# Side-chain replacements in a minibinder against a Verticillium acetyltransferase domain

The binder covered a surface of helices and loops, with aliphatic, aromatic and charged side chains, on a maltose/galactoside acetyltransferase domain-containing protein from Verticillium. The target sequence may be only one domain of that protein.

Target sequence: MTSVKEQKDAAIIETARTLRGTPWCDEYEKMISGMLYDSLIPPLTNARHECRILAHEYNTMPPTLGTADEVVAKRLEILKRWLGFDYLD

Starting 94-residue minibinder: PSKEEMKIIIKKYIINGGGVEPLKPLKELPEEIQKEFIEALEDYIKEAKENPVNISEESIEDMMELLKMFKGDDDDYEEFLELLKELKEIIKNQ

Co-folded model of the target and the binder:
């Protein structure tokens, strides 16, 4: 039997506030808390679509775009947008 | 980023349908960042076994790929791989 959480987890929600690009809504808070949630509401549906767009851009970047270093830099830029924070520079 | 921030990112990308490909560049970051990610993945696997709500077989396969990519040479890789196989059977039997 699955053990479903009945309350939002304030600690994880507060942690999530520091991340950029969050599809913030009540159902998102339920999702990260381990509660049952409606994955079909527009904010979450749009976020899944945006993730697929970013994954497509990441996976289909043409080698003719520039030098190898330039391609790597553009792939890292996509990852920063997806994760919502800077990596160590 | 902290281990807890990494767990939220794992939930966002794996559970919400983003896939693993955009996470592969994490291998190019400093080892301390990779260690935080690996520890977050390990904690998430244990959490998922206790509360497998919203876990799909696709999510498990994604986690297996990440585990191999970041932990494939570690002594405890097989231990966590077995945890994921057990989780997969739990999901199949629901």
């Amino acid at each position: 039997m699955t053990s479903v959480k009945e309350q939002k987890d304030a600690a994880i929600i507060e942690t999530a506030r520091t991340l950029r690009g969050t599809p913030w809504c009540d159902e998102y808070e339920k999702m990260i808390s381990g509660m049952l949630y409606d994955s079909l509401i527009p904010p979450l549906t749009n976020a899944r679509h945006e993730c697929r767009i970013l994954a497509h851009e990441y996976n289909t970047m043409p080698p003719t775009l520039g030098t190898a270093d330039e391609v790597v830099a553009k792939r890292l830029e996509i990852l920063k947008r997806w994760l919502g924070f800077d990596y160590l520079d | 980023p902290s281990k807890e921030e990494m767990k939220i990112i794992i939930k966002k990308y794996i559970i919400n349908g983003g896939g693993v490909e955009p996470l592969k560049p994490l291998k190019e970051l400093p080892e301390e960042i990779q260690k935080e990610f690996i520890e977050a993945l390990e904690d998430y696997i244990k959490e998922a076994k206790e509360n497998p709500v919203n876990i799909s077989e696709e999510s498990i396969e994604d986690m297996m790929e990440l585990l191999k990519m970041f932990k494939g040479d570690d002594d405890d890789y097989e231990e966590f791989l077995e945890l994921l196989k057990e989780l997969k059977e739990i999901i199949k039997n629901q």

All structures and effects on binding described here were computational predictions, not measurements. Each trial made replacements in the working design, the best binder up to that point, and was compared with it.

## Trial 1: P22->L + P25->A

The P22->L + P25->A change was predicted to help binding. The starting binder had no reliable placement on the target. Now, in its second helix, L22 nestled against target C51, L54, A55 and W82, and A25 against target Y58 and L79. Removing prolines may have steadied the helix while presenting a nonpolar face. Both replacements were kept.

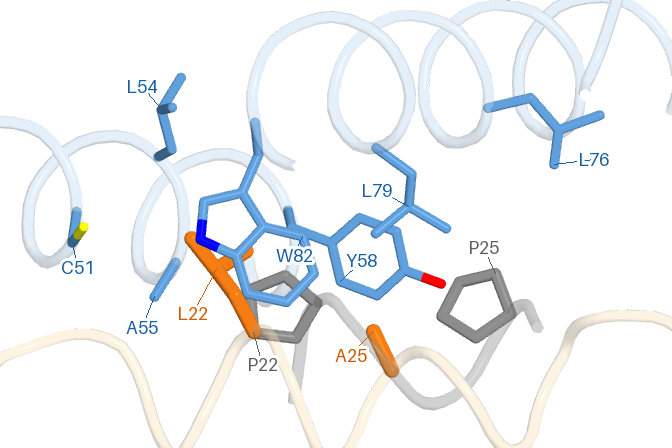
P22->L + P25->A near target C51, Y58 and W82, with old side chains gray, new ones orange and target residues blue. Throughout, dashed lines are the polar contacts of just the one model drawn; a bond that most other predictions lack is treated as absent in the text.

## Trial 2: E4->P + K11->E

With E4->P + K11->E, the binder was expected to bind far worse, and it lost its reliable placement. In the first helix, E4 had only grazed target T15, while K11 had hydrogen-bonded to the backbone of target I32. Glutamate cannot donate that bond, and proline may have disturbed the helix. Neither was kept.

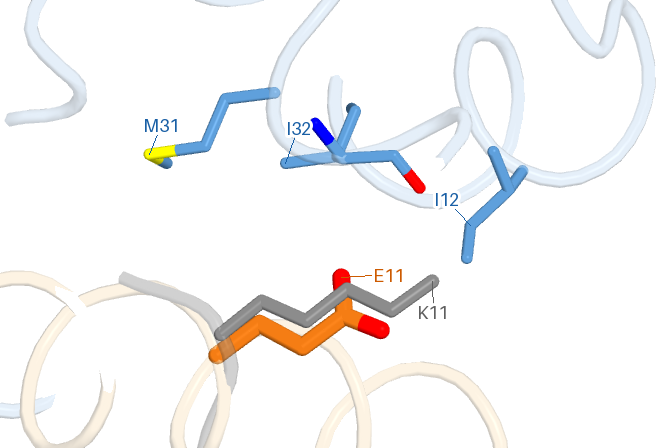
K11->E beside target I12, M31 and I32.

## Trial 3: P1->M + I15->L + I91->V

For P1->M + I15->L + I91->V, predicted binding improved over the working design. M1 and L15 touched the same partners as their predecessors, target F85 and M31 respectively, and position 91 stayed off the interface. Binder N51 even lost a hydrogen bond to the backbone of target S3, so the contacts left the gain unexplained. All three went forward.

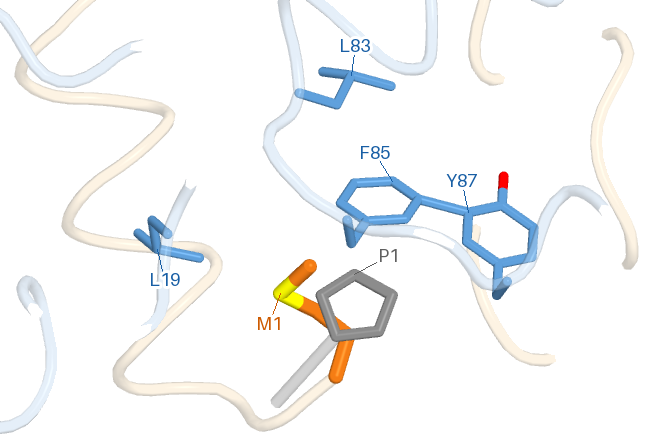
P1->M near target L19, F85 and Y87.

## Trial 4: K12->N + G17->D + L29->E

After K12->N + G17->D + L29->E, predicted affinity fell sharply. N12 hydrogen-bonded to target Y28 instead of the backbone of target G21, and D17 only skimmed target R48 and R52. L29 had rested against target L79 and L88, but E29 hardly reached the surface, plausibly because a charge suited those leucines poorly. Binder N16 also lost target M31 and L44. The set was dropped.

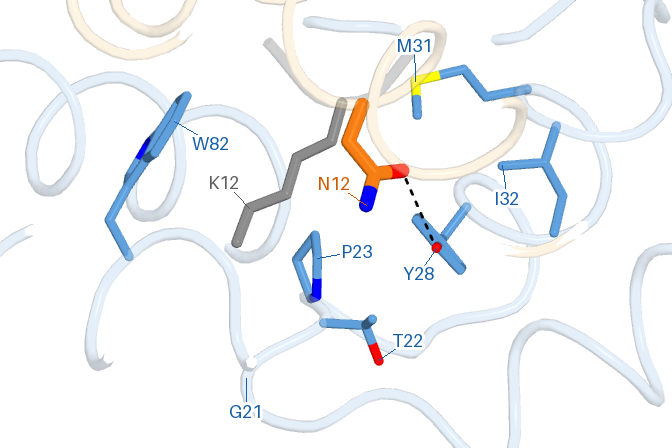
K12->N among target G21, P23 and Y28.

## Trial 5: Y13->M + I33->V

The Y13->M + I33->V change helped modelled binding. M13 kept the tyrosine's contacts with target C51 and W82, giving up target L83 and a hydrogen bond to the W82 backbone. V33, like the isoleucine, leaned on target Y87. A slimmer residue at 13 may have fitted more easily, although neither replacement was tested alone. Both joined the working design.

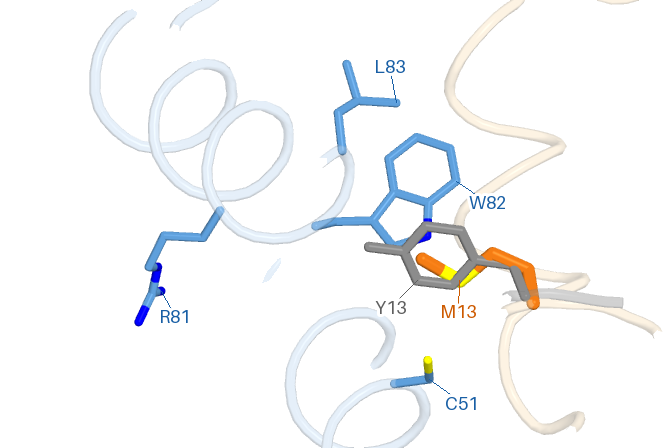
Y13->M beside target C51, W82 and L83.

## Trial 6: I9->V + E28->T

With I9->V + E28->T, the binder was predicted to bind about equally well. I9 had lain against target L83 and F85, whereas V9 just brushed target L19 and L83. T28 lost the glutamate's hydrogen bond to target Y58 and salt bridge with target R75, suggesting that these polar links contributed little. The working design stood.

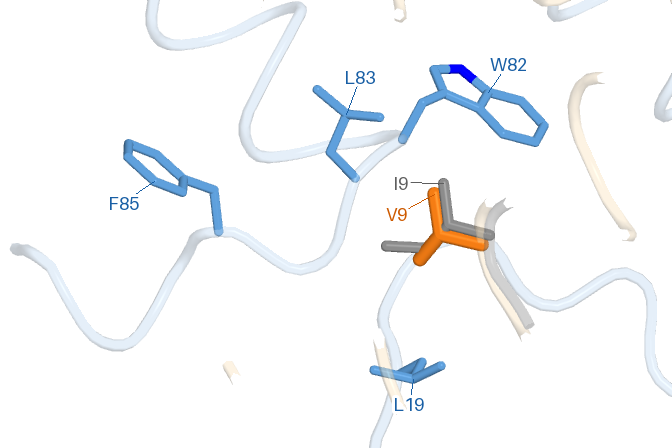
I9->V near target L19, L83 and F85.

## Trial 7: I9->V + K12->I

For I9->V + K12->I, computed binding deteriorated. V9 shifted from target L83 and F85 to target L19. I12 traded the lysine's hydrogen bond to the backbone of target G21 for nonpolar contact with target Y28 and M31. The new contacts may not have repaid those lost, and the pair was set aside.

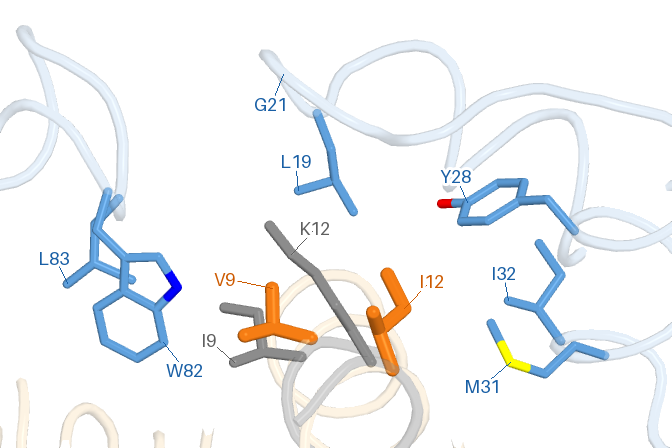
K12->I + I9->V near target L19, G21, Y28 and M31.

## Trial 8: I9->V + M13->A + V20->I

After I9->V + M13->A + V20->I, predicted affinity was essentially retained. V9 met target W82 and L83, A13 kept target W82 but not C51, and position 20 made no lasting contact. Binder E28 lost its links to target Y58 and R75. A methyl group at 13 apparently sufficed here, but nothing was carried forward.

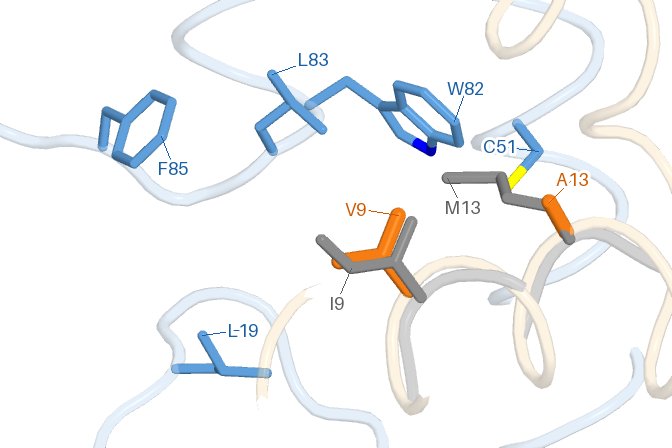
I9->V + M13->A around target C51, W82 and L83.

## Trial 9: A25->I + L26->A + V33->I

The A25->I + L26->A + V33->I change was predicted to hurt binding. I25 reached only the alanine's partners, target Y58 and L79. A26 lost a faint contact with target L83, and I33 came away from target Y87. The branched side chain at 25 may have propped the helix off the surface. The replacements were discarded.

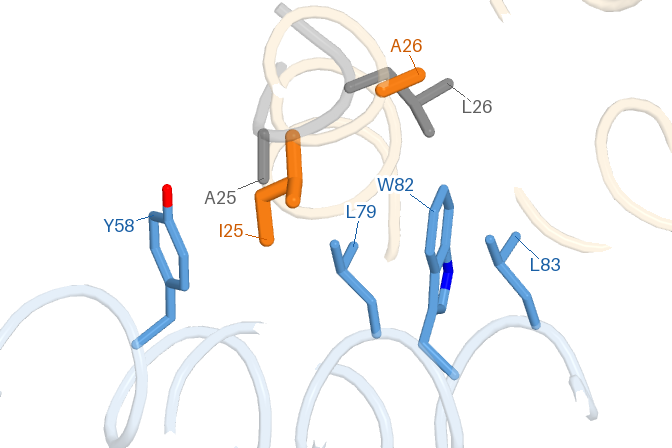
A25->I + L26->A facing target Y58, L79 and L83.

## Trial 10: E21->H + L22->I + N51->F

With E21->H + L22->I + N51->F, the binder was expected to bind much worse and could no longer be placed with confidence. E21 had been peripheral, near target A55 and N59, but L22 had sat among target C51, L54, A55, Y58 and W82. Isoleucine branches nearer the backbone and may have fitted badly there. Phenylalanine also could not reproduce the side-chain hydrogen bonding of binder N51, which had bonded to the backbone of target G34. None was kept.

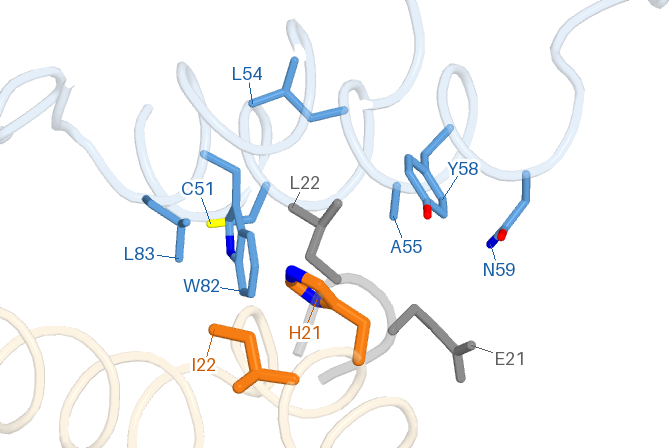
L22->I + E21->H, laid onto the earlier design's pose, near target L54, A55 and W82.

## Trial 11: K12->I + L83->E

For K12->I + L83->E, modelled binding held steady. I12 exchanged the hydrogen bond to target G21 for contact with target T22 and Y28, perhaps an even trade, and binder I9 gained target L19. Binder position 83 stayed clear of the target. The working design was unchanged.

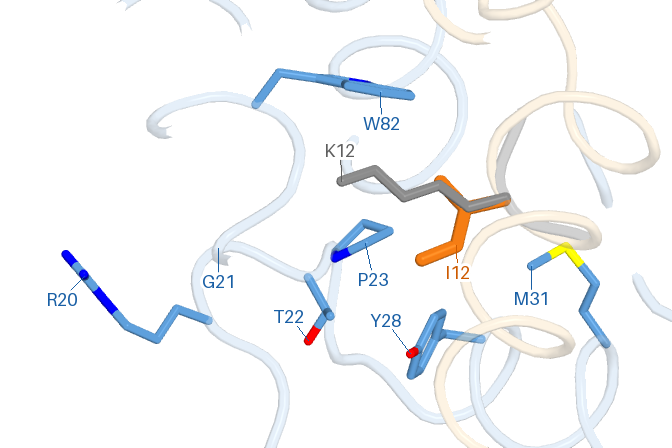
K12->I beside target G21, T22 and Y28.

## Trial 12: E21->N + L23->F + V33->M

After E21->N + L23->F + V33->M, computed affinity diminished. N21 remained marginal, F23 touched target W82 as the leucine had, and M33 moved from target Y87 to F85. Despite gains elsewhere, binder M13 lost target C51 and binder N16 lost its backbone hydrogen bond to target R48. The bulkier residues may have shifted the binder, and the set was dropped.

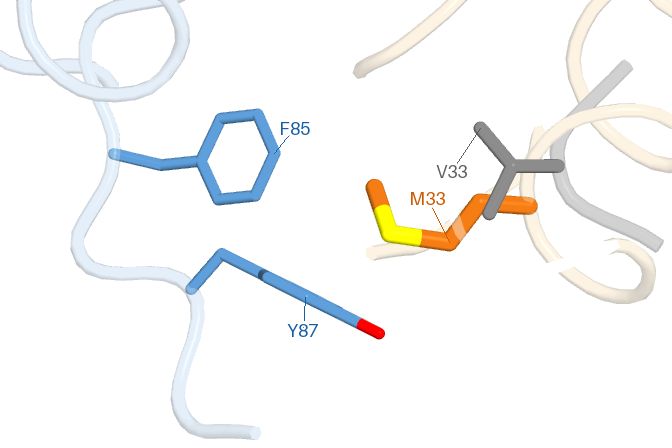
V33->M beside target F85 and Y87.

## Trial 13: I9->L + K12->P

The I9->L + K12->P change hurt predicted binding. L9 gave up the isoleucine's hold on target L83 and F85, only grazing target L19 and L83. P12 touched target M31 instead of bonding to target G21. Binder M13 and L15 lost target C51 and M31 respectively, possibly because proline distorted the first helix. Neither replacement was retained.

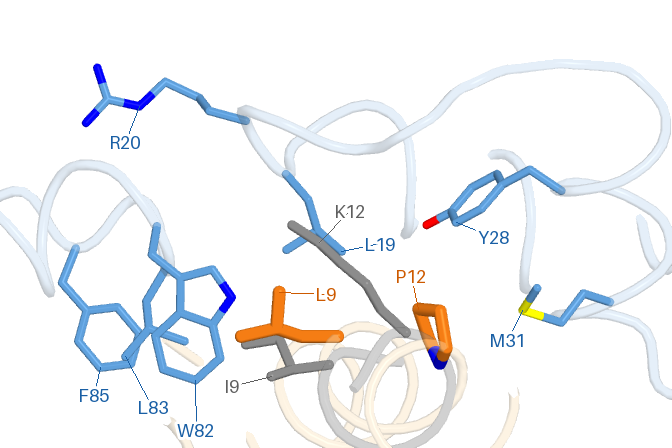
K12->P + I9->L near target L19, M31 and L83.

## Trial 14: E5->V + K11->Y + L15->F

With E5->V + K11->Y + L15->F, the binder was predicted to bind worse. F15 spread beyond target M31 to Y37, L44 and A47, but V5 and Y11 lost hydrogen bonds to target T18 and the I32 backbone respectively. Binder M13 also left target C51 and W82, and binder K12 left target G21. The added aromatic contact seemingly did not compensate, and the working design stood.

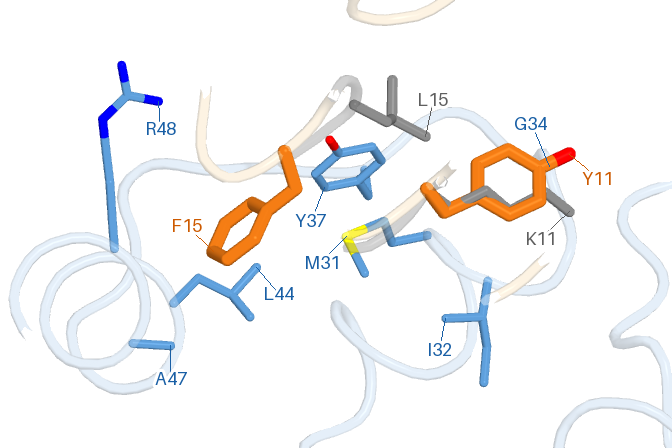
L15->F + K11->Y near target M31, I32, Y37 and L44.

## Trial 15: N16->S + L26->F + E50->D

For N16->S + L26->F + E50->D, predicted binding deteriorated greatly, leaving no dependable pose. N16 had touched target M31 and L44 and hydrogen-bonded to target R48 and the L44 backbone. Serine was probably too short to do the same. L26 and E50 had made only glancing contacts, though a bulky F26 could also have interfered. All were discarded.

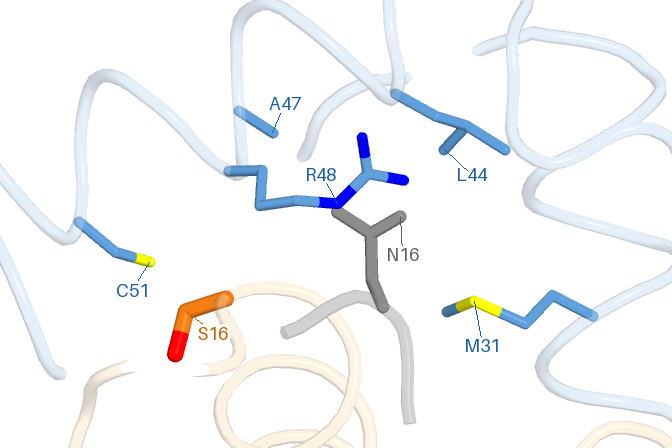
N16->S, laid onto the earlier design's pose, near target M31, L44 and R48.

## Trial 16: I8->L + L29->I + V53->T

After I8->L + L29->I + V53->T, modelled affinity dropped steeply. L8 kept target I12, T15, A16 and L19 and added I32. I29 moved from target L79 to L88, while T53 brought a hydroxyl to nonpolar target V4 and L36. Binder M13 lost target C51 and W82, and binder N16 exchanged partners. Small changes in shape may have reseated the binder, though the contacts hardly explained so large a loss. None went forward.

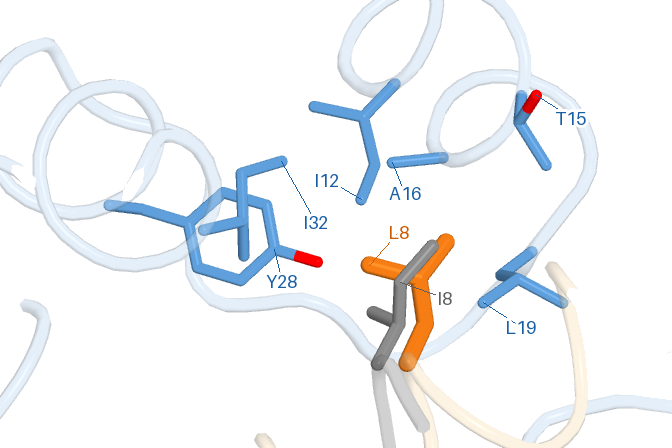
I8->L against target I12, T15, L19 and I32.

## Trial 17: E5->S + V53->R

The E5->S + V53->R change was computed to hurt binding severely. E5 had hydrogen-bonded to target T18 and rested on target L19, but the shorter serine only skimmed the area. V53 had sat against target V4 and L36, a nonpolar patch probably ill suited to arginine, which scarcely touched L36. The pair was rejected.

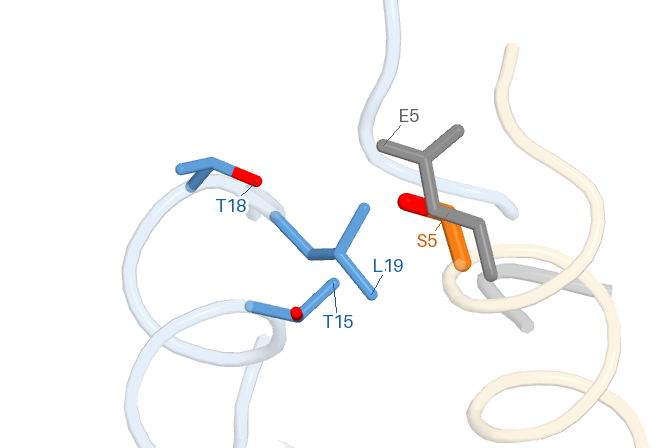
E5->S near target T15, T18 and L19.

## Trial 18: K12->I + M13->A + E32->K

With K12->I + M13->A + E32->K, the binder was expected to bind better. I12 gave up the bond to target G21 and met target Y28 and L83, A13 kept only target W82, and position 32 stayed off the interface. Binder I9 gained target L19 and W82, and binder M6 gained target F85, though binder E5 lost target L19. Neither I12 nor A13 had brought a gain in earlier combinations, so perhaps together they let the helix settle, or K32 contributed indirectly. All three were adopted.

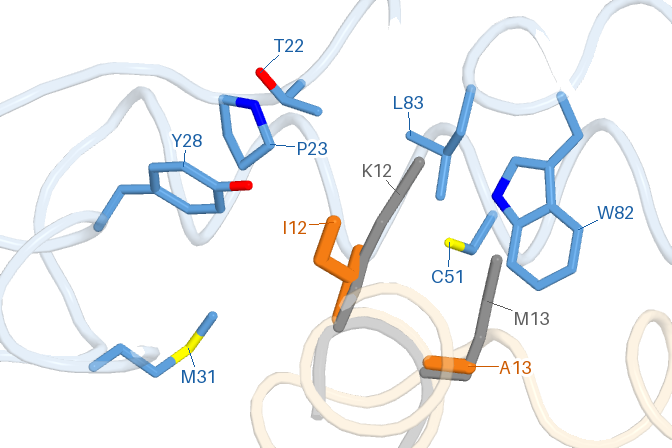
K12->I + M13->A among target Y28, W82 and L83.

## Trial 19: I9->V + V20->I

For I9->V + V20->I, predicted binding stayed about level. V9 kept target L19, W82 and L83, but both it and binder L29 lost target F85. Position 20 again had no lasting contact. The smaller valine seemed tolerated, and the working design was left as it was.

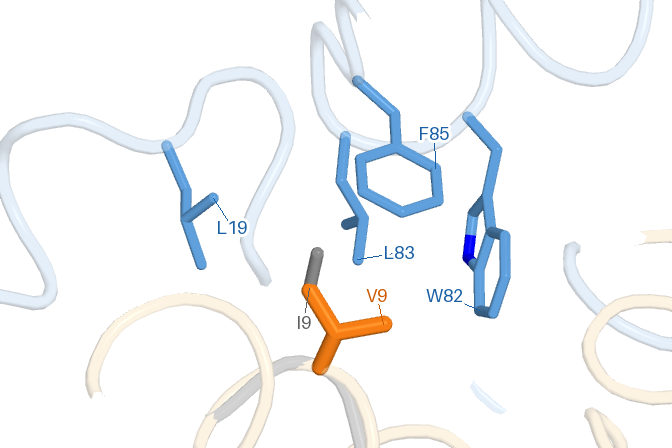
I9->V beside target L19, W82, L83 and F85.

## The resulting design

The best design came from trial 18 and combined the replacements of trials 1, 3, 5 and 18. It had a confidently modelled interface and was predicted to bind far better than the start.

Final sequence: MSKEEMKIIIKIAILNGGGVELLKALKELPEKVQKEFIEALEDYIKEAKENPVNISEESIEDMMELLKMFKGDDDDYEEFLELLKELKEIVKNQ

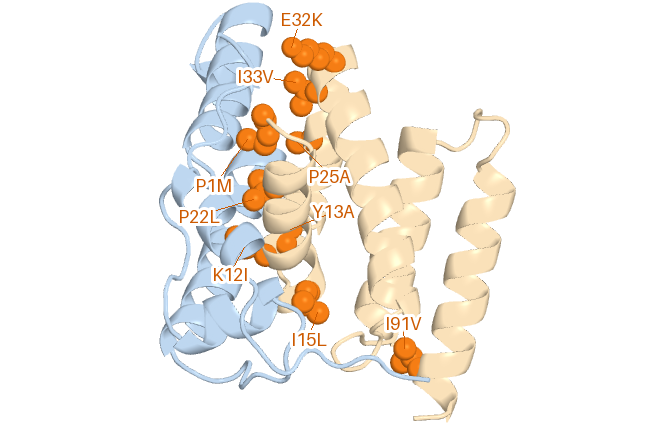
The whole final complex, with the target pale blue, the binder pale orange and side chains that differ from the start as orange spheres.

## What the predictions favored

The predictions favored nonpolar coverage of target W82 and its surroundings. On the binder's first helix, that meant I8 against target I12, T15, A16 and L19, isoleucine or valine at 9, and I12 with a small A13. On and just after the second helix, it meant L22 by target C51, L54 and A55, a small A25 by target Y58 and L79, and L29 by target L76 and L79. Binder V33 covered target F85 and Y87, and binder V53 covered target V4 and L36.

The favored polar residues were binder N16, bonding to target L44 and R48, binder K11 and N51, bonding to the target backbone at I32 and G34, and binder E5, bonding to target T18. The salt bridge from binder E28 appeared dispensable.

Replacements were always tested in groups, so the warnings are inferences. The predictions disfavored sets that added prolines to the first helix, put charges at binder positions 29 or 53, added bulk at 15, 23 or 25, or removed the favored polar residues. Even swapping leucine and isoleucine at 8, 9, 22 or 29 accompanied predicted losses, suggesting that this surface was sensitive to side-chain shape as well as hydrophobicity.